The surface our binder covers is a mostly helical patch on a STAS/SEC14 domain-containing protein. It offers a tryptophan, methionines and leucines, with lysines among them and polar loops at its edge.

Here is the target: MIETIDVGHSRVVGLRASGRVTHQDYAHVLVPTLEAALARASAAGHKLRFYYELGEDFEGYTKHALWDDAKIGGMHLHDFERIAVVSEHPMILAAVRMFGPLVSGEVRVWPNQARVQARAWIGLADHEK

And here is the starting design, a 70-residue minibinder: HEEEEEDEEDEELDAADQEFFDEFFEALEEKLKELRKKGGDAEELKRTWMETVDEYEELFFEEAEEEEEQ

This is the structural model for those sequences.
């Protein structure tokens, strides 16, 4: 399952994965939410920030959902100024290592225990240290 | 030229599927690393990424069904 979540910043699109994530979760929730947010950001003249939390109850992806995830990463390499991933899953960590050098913005990953830090970071102003 | 949705696409991964994904990630990383060494720009990286994903996805599902048009 993928759900939208509010992480307290208007330029952040937030999603949480739980249980088994399927192609339908991508098609019905992730893709429409992301595309709508990107269209609004483009119209407003700014880039988005993306927050993705794979909860402790996350059980994995189906076959098509994995390929959906890989496609989203490639299609949107330059659409985000910040990406926060909350996960301890080895495959997700490997994907973040590959995306990090290729993304024009900044990508960071946190363990589930540090999700409060991830939510704080994704909402920070651009000139904050 | 929209493809019809297949209603049995939400299958669980098995160990062989995970190994195939590992090979895909390794191949993608190597292709992108080589492209950057040759001075590839951001658009070339994105294009190579999408081409590689499409190629490996097609092979992934094609192995379950080896139907030829010839």
């Amino acid at each position: 399952m993928i759900e939208t979540i509010d992480v307290g910043h208007s330029r952040v699109v937030g999603l949480r994965a739980s249980g088994r994530v399927t192609h339908q979760d991508y098609a019905h929730v992730l893709v429409p939410t992301l595309e709508a947010a990107l269209a609004r950001a483009s119209a407003a003249g700014h880039k988005l920030r993306f927050y993705y939390e794979l909860g402790e109850d996350f059980e994995g992806y189906t076959k098509h959902a994995l390929w959906d995830d890989a496609k989203i990463g490639g299609m949107h390499l330059h659409d985000f100024e910040r990406i926060a991933v909350v996960s301890e899953h080895p495959m997700i960590l490997a994907a973040v290592r590959m995306f990090g050098p290729l993304v024009s913005g900044e990508v960071r990953v946190w363990p589930n225990q540090a999700r409060v830090q991830a939510r704080a970071w994704i909402g920070l102003a651009d000139h904050e240290k | 030229h929209e493809e019809e949705e297949e209603d049995e696409e939400d299958e669980e991964l098995d160990a062989a599927d995970q190994e195939f994904f590992d090979e895909f990630f390794e191949a993608l990383e190597e292709k992108l690393k080589e492209l950057r060494k040759k001075g590839g720009d951001a658009e070339e990286l994105k294009r190579t990424w999408m081409e590689t994903v499409d190629e490996y996805e097609e092979l992934f599902f094609e192995e379950a069904e080896e139907e030829e048009e010839q």

All structures and effects on binding described here come from computational prediction, not from laboratory measurement.

At the outset, the binder's second and third helices lie against the target, gathering aromatic side chains around target W67 and reaching across to target M98, F99 and L102. A binder loop runs past target T62 and K63. Each step makes a few mutations together in the current lead, meaning the best binder so far.

We begin with L13P and F25R, and the design is predicted to bind more tightly. In the binder's loop, proline keeps leucine's contacts with target T62, K63 and L66, and may stiffen the backbone. On the second helix, arginine still lies against target M98 and adds a hydrogen bond to the backbone of target M91. Either could be responsible, and both go into the current lead.

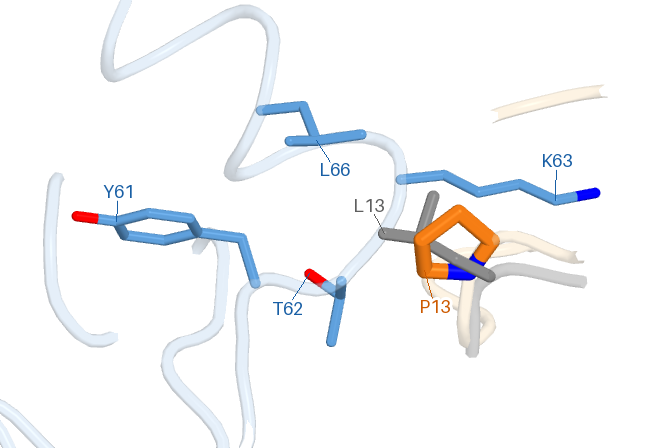
L13P beside target T62, K63 and L66, with the old side chain gray, the new one orange and target residues blue. Throughout, dashed lines are the polar contacts of just the one model drawn; the text follows the consensus of the predictions, so the two can differ.

Next come E5I, R25Y and R36L, which leave predicted binding about the same. Tyrosine trades the hydrogen bond to target M91 for packing against target A95 and F99. L36 keeps target L102 but loses a hydrogen bond to the backbone of target P101, while I5, in the first helix, only grazes target H64. Gains and losses may cancel, and the lead stands.

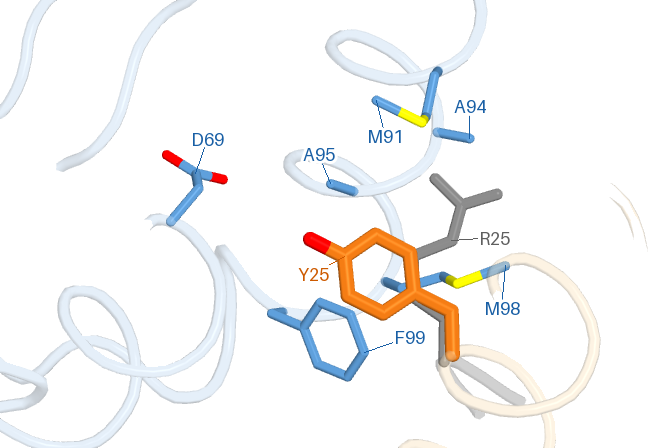
R25Y among target M91, A95, M98 and F99.

With D10P, D17M and F61V, the binder is predicted to bind far more weakly. No reliable placement emerges, so we can only consider what is removed. In the lead, D10 hydrogen-bonds to target H23, T62 and H64, D17 forms a salt bridge with target K63, and F61 covers target K63, H64 and W67. Proline and methionine cannot reproduce that polar chemistry, and valine has less reach than phenylalanine.

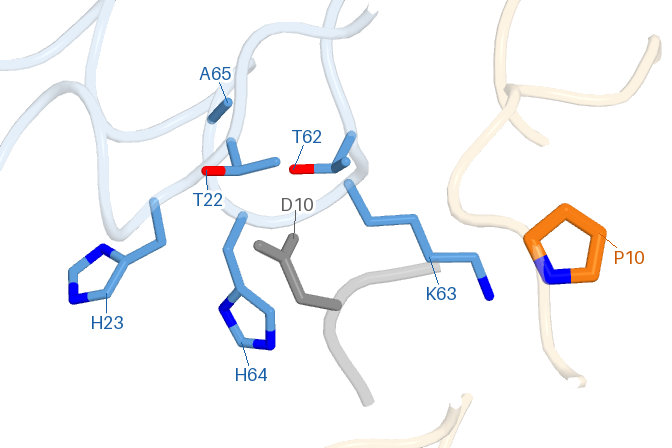
D10P, laid onto the earlier design's pose, near target H23, T62 and H64.

Step four brings D7H, E11T and M50L, and the modelled interface improves. On the third helix, leucine takes over methionine's place against target K71, G74 and M75, perhaps with less flexibility to lose. T11 keeps the backbone hydrogen bond to target K63 but gives up the salt bridge and packing, and H7 loses a faint touch on target H64. These contacts do not readily explain the gain. All three mutations are carried forward.

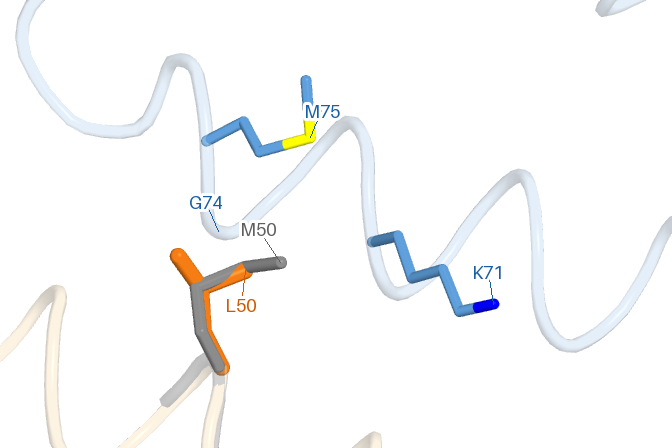
M50L beside target K71, G74 and M75.

E26D and L28F, both on the second helix, are predicted to diminish binding sharply. Position 28 switches from target F99 to L102, and D26 no longer brushes target M98. Nearby, binder F24 loses target A70, and binder R25 loses target M91 and F99. The larger ring may be disturbing how this helix sits, and we keep neither change.

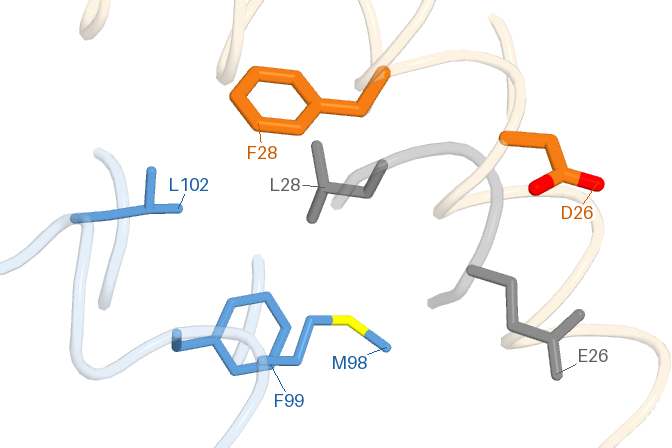
L28F and E26D with target M98, F99 and L102.

Now take E4L and E29R: predicted binding hardly moves. Position 4 has no lasting contact with the target either way. Arginine at 29 rests on target M98 and F99 as glutamate does, suggesting that the carbon stem matters more there than the charge. The current lead is unchanged.

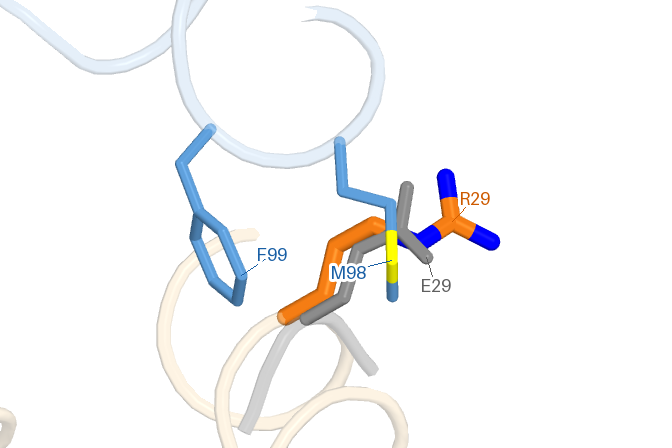
E29R next to target M98 and F99.

The combination of T11Y, D22W and K46Q is predicted to bind much worse. Y11 leans on target K63 and L66 but loses the backbone hydrogen bond to K63. W22 reaches target M98, and Q46 adds a hydrogen bond to the backbone of target G74. However, the binder shifts, and its D10 lets go of target H23 and T62. The new contacts seem to come at the cost of the loop's anchoring.

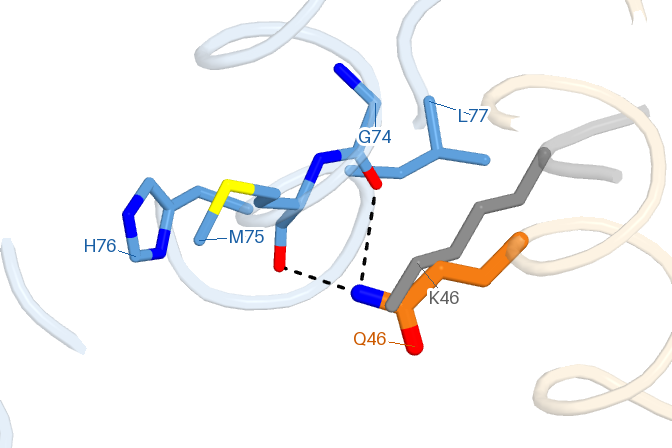
K46Q beside target G74, M75, H76 and L77.

Pairing E29R with K33M makes no real difference to the modelled interface. R29 again lies on target M98 and F99, and methionine gives position 33 a new contact with target L102. Extra nonpolar contact at this end of the second helix apparently adds little, and the pair is set aside.

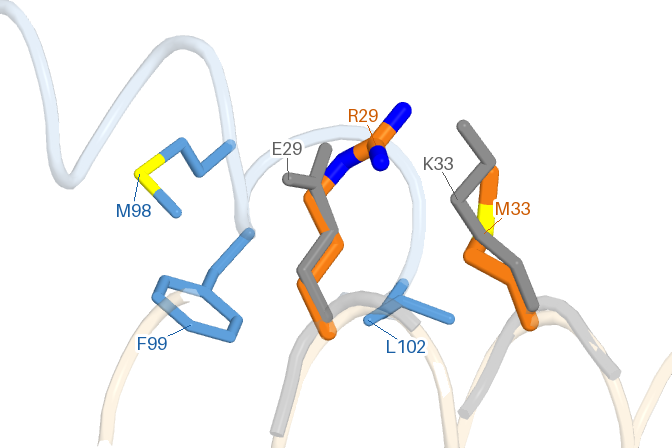
E29R and K33M with target M98, F99 and L102.

In step nine, E29R, Y56F and A64Q are predicted to bind about as well as the current lead, which stays. R29 keeps the same neighbors. F56 still meets target W67, so the tyrosine hydroxyl looks dispensable. Binder Q64 and T11 each gain a hydrogen bond to target K63, without evident benefit.

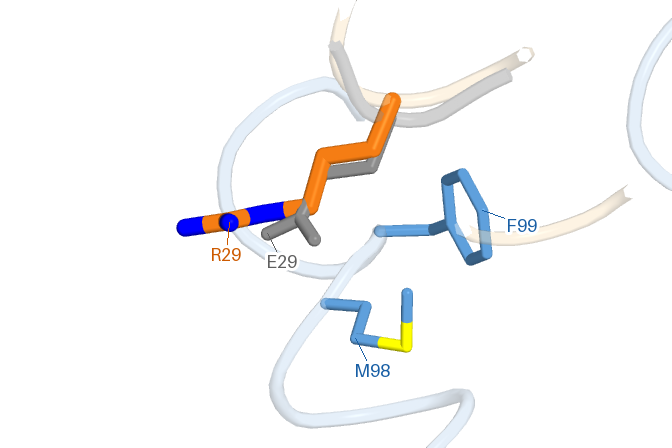
E29R alongside target M98 and F99.

When we introduce R36Y and W49L, the modelled interface deteriorates badly. Binder W49 spreads over target G73, G74, L77 and F99 and hydrogen-bonds to the backbone of target A70. Glycines leave room for a broad ring, and leucine loses both G73 and that bond. Y36, meanwhile, only skims target P101 and L102. Losing the tryptophan is the likelier cause, though it is not tested alone.

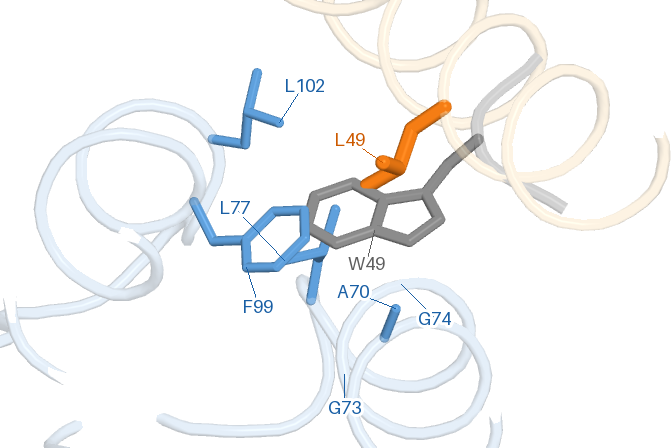
W49L among target A70, G73, G74, L77 and F99.

E26A with F60D is predicted to bind far more weakly. Position 26 brushes target M98 before and after. On the third helix, aspartate gains a salt bridge to target K63 and a hydrogen bond to target W67, which sounds attractive. But it replaces a ring lying against both, and binder L50 loses target K71. The polar bonds probably cannot repay the lost packing and the cost of stripping water from a charge.

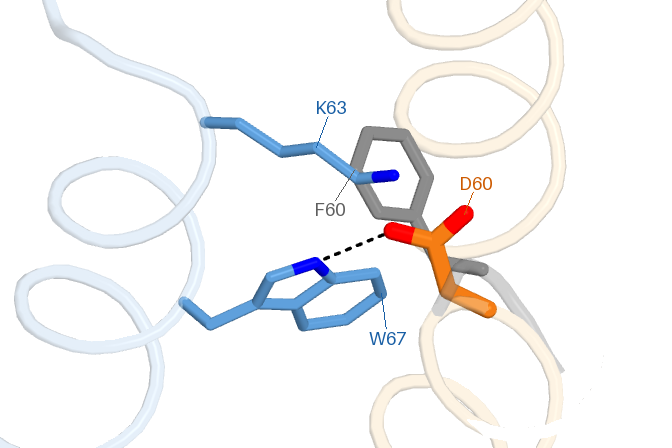
F60D with target K63 and W67.

After E6Q, R36A and Y56W, predicted binding is essentially level, so the lead holds. Position 6 remains off the interface, alanine gives up arginine's contact with target L102, and W56 sits against target W67 as tyrosine does. This suggests that R36 is not essential and that position 56 accepts different aromatic rings.

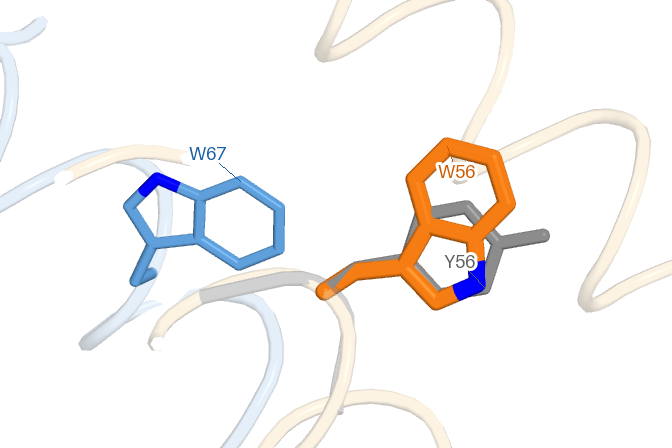
Y56W next to target W67.

F21Y, L28V and R36W together are predicted to diminish binding greatly. Y21 keeps target L66 and W67 and even adds a hydrogen bond to the L66 backbone. The shorter V28, though, no longer reaches target F99, and W36 leaves target L102. Lost packing at 28 is a plausible cause, but a hydroxyl in the nonpolar surroundings of 21 could also be costly.

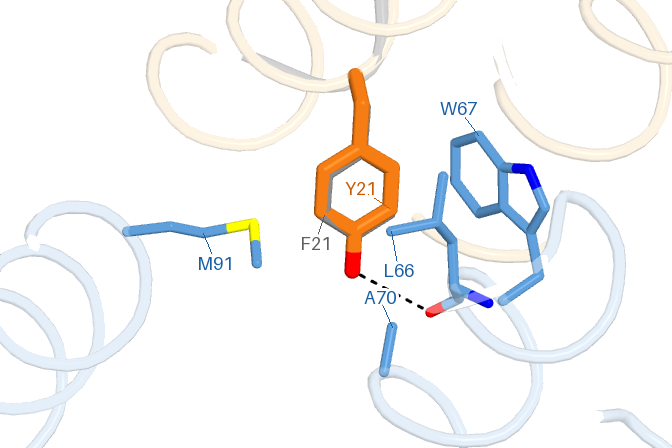
F21Y among target L66, W67, A70 and M91.

Step fourteen tries F21H and L28R, and the design is predicted to bind much worse. It has no trustworthy placement from which to read new contacts. In the lead, F21 meets target L66 and W67 and L28 meets target F99, so polar or charged replacements presumably suit these oily neighbors poorly.

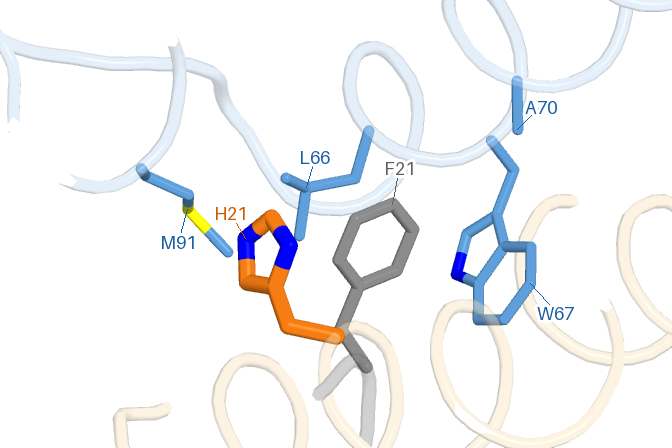
F21H, laid onto the earlier design's pose, near target L66, W67 and A70.

With E9K and L32Y, the modelled interface deteriorates. Position 9 makes no lasting contact with either charge, and tyrosine touches target L102 as leucine does. Elsewhere, binder E29 loses target F99 and binder L50 loses target K71. The bulkier ring may nudge the helices, although the charge reversal cannot be excluded.

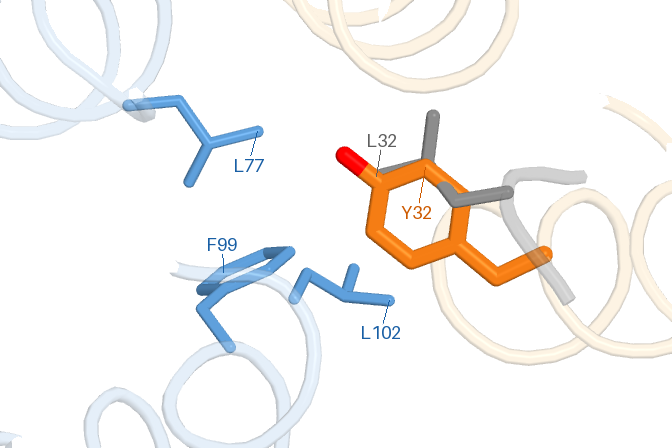
L32Y beside target L77, F99 and L102.

A binder carrying E9G and L28M is predicted to bind more weakly. Glycine, at the end of the first helix, gains a backbone hydrogen bond to target H64. Methionine retains target F99, though binder E29 loses it. The contacts explain little here, but both new residues are more flexible, which may carry a cost.

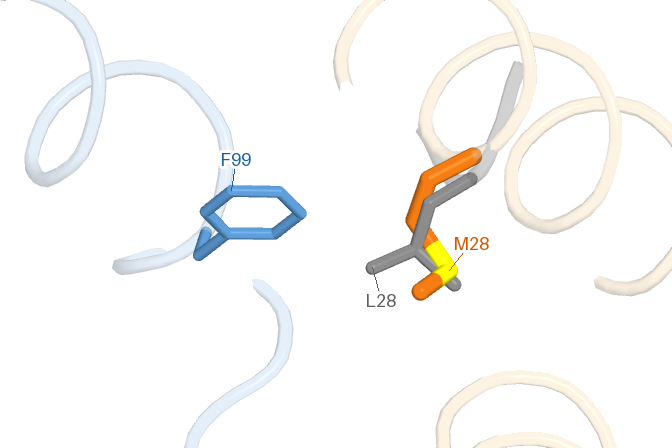
L28M next to target F99.

On the third helix, E57L and F61M yield a design predicted to bind worse. Leucine stays against target W67 but cannot form glutamate's salt bridge with target K71. Methionine keeps target H64 while losing K63 and W67. Either loss could matter, and a new contact between binder F21 and target A70 does not appear to compensate.

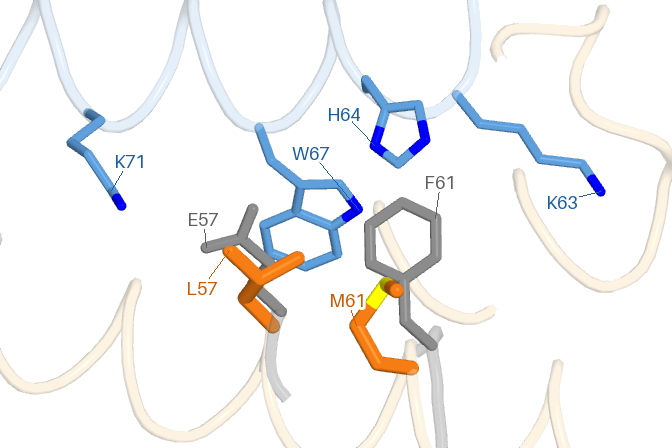
F61M and E57L with target K63, H64, W67 and K71.

Combining E29R with K46R leaves the modelled interface about as good as before. R29 retains target M98 and F99. R46 exchanges lysine's packing and backbone hydrogen bond at target M75 for glancing contacts around target G74 to D79. That bond seems expendable, but the current lead is not displaced.

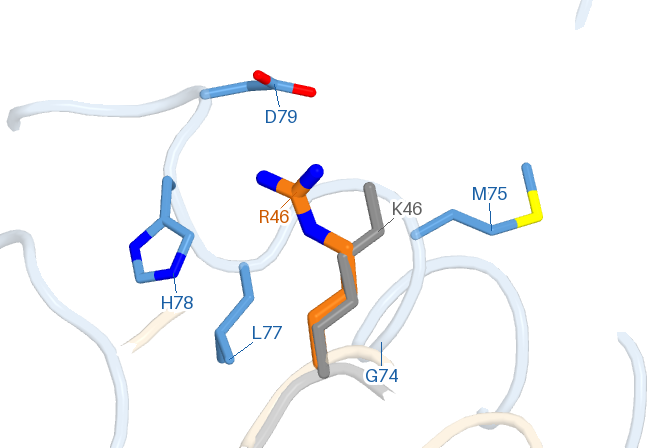
K46R near target G74, M75, L77, H78 and D79.

R25P and L28N are predicted to diminish binding severely, and the binder cannot be placed with confidence. Proline removes the side chain that reaches target M91, M98 and F99, and within a helix it is likely to disrupt the backbone. Asparagine puts a polar amide where leucine meets target F99. Both could contribute.

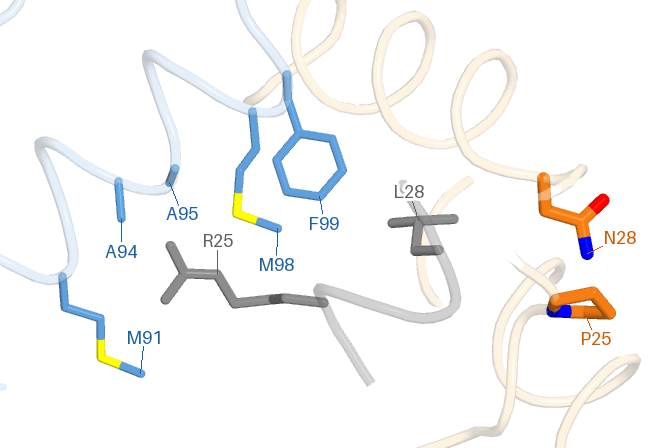
R25P and L28N, laid onto the earlier design's pose, near target M91, M98 and F99.

The best design overall is therefore the one from step four. It carries D7H, E11T, L13P, F25R and M50L, and is predicted to bind far more tightly than the starting design, with a confidently modelled interface.

Its sequence is: HEEEEEHEEDTEPDAADQEFFDEFREALEEKLKELRKKGGDAEELKRTWLETVDEYEELFFEEAEEEEEQ

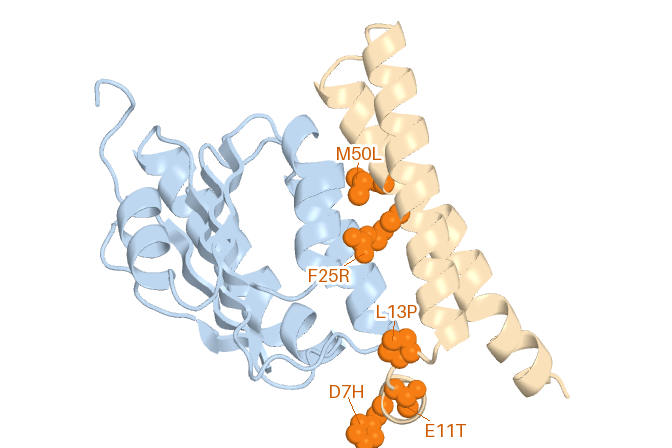
The whole final complex, with the target pale blue, the binder pale orange and side chains that differ from the start as orange spheres.

So what does this target want? Because the mutations come in groups, the lessons for single positions are inferences. The predictions favor an aromatic cluster around target W67, supplied by binder F20, F21, F24, Y56, F60 and F61, with some freedom in the ring at 56. They favor tryptophan at binder 49 over target G73 and G74, with nonpolar L50 and V53 nearby, and leucines at 28 and 32 facing target F99 and L102. Every variant that replaces binder L28 is predicted to bind worse.

Around that core, the favored binder has a loop held by the hydrogen bonds of D10 and the backbone of T11, with proline at 13. Its acidic D17 and E57 pair with target K63 and K71, and its position 25 takes arginine or, apparently, tyrosine. Binder positions 29, 33, 36 and 46 tolerate some changes without predicted gain. What the predictions argue against is shrinking the core aromatics, placing polar groups on the oily patch, putting proline inside the second helix, or adding bulk that unseats the loop, even when a new hydrogen bond comes with the change.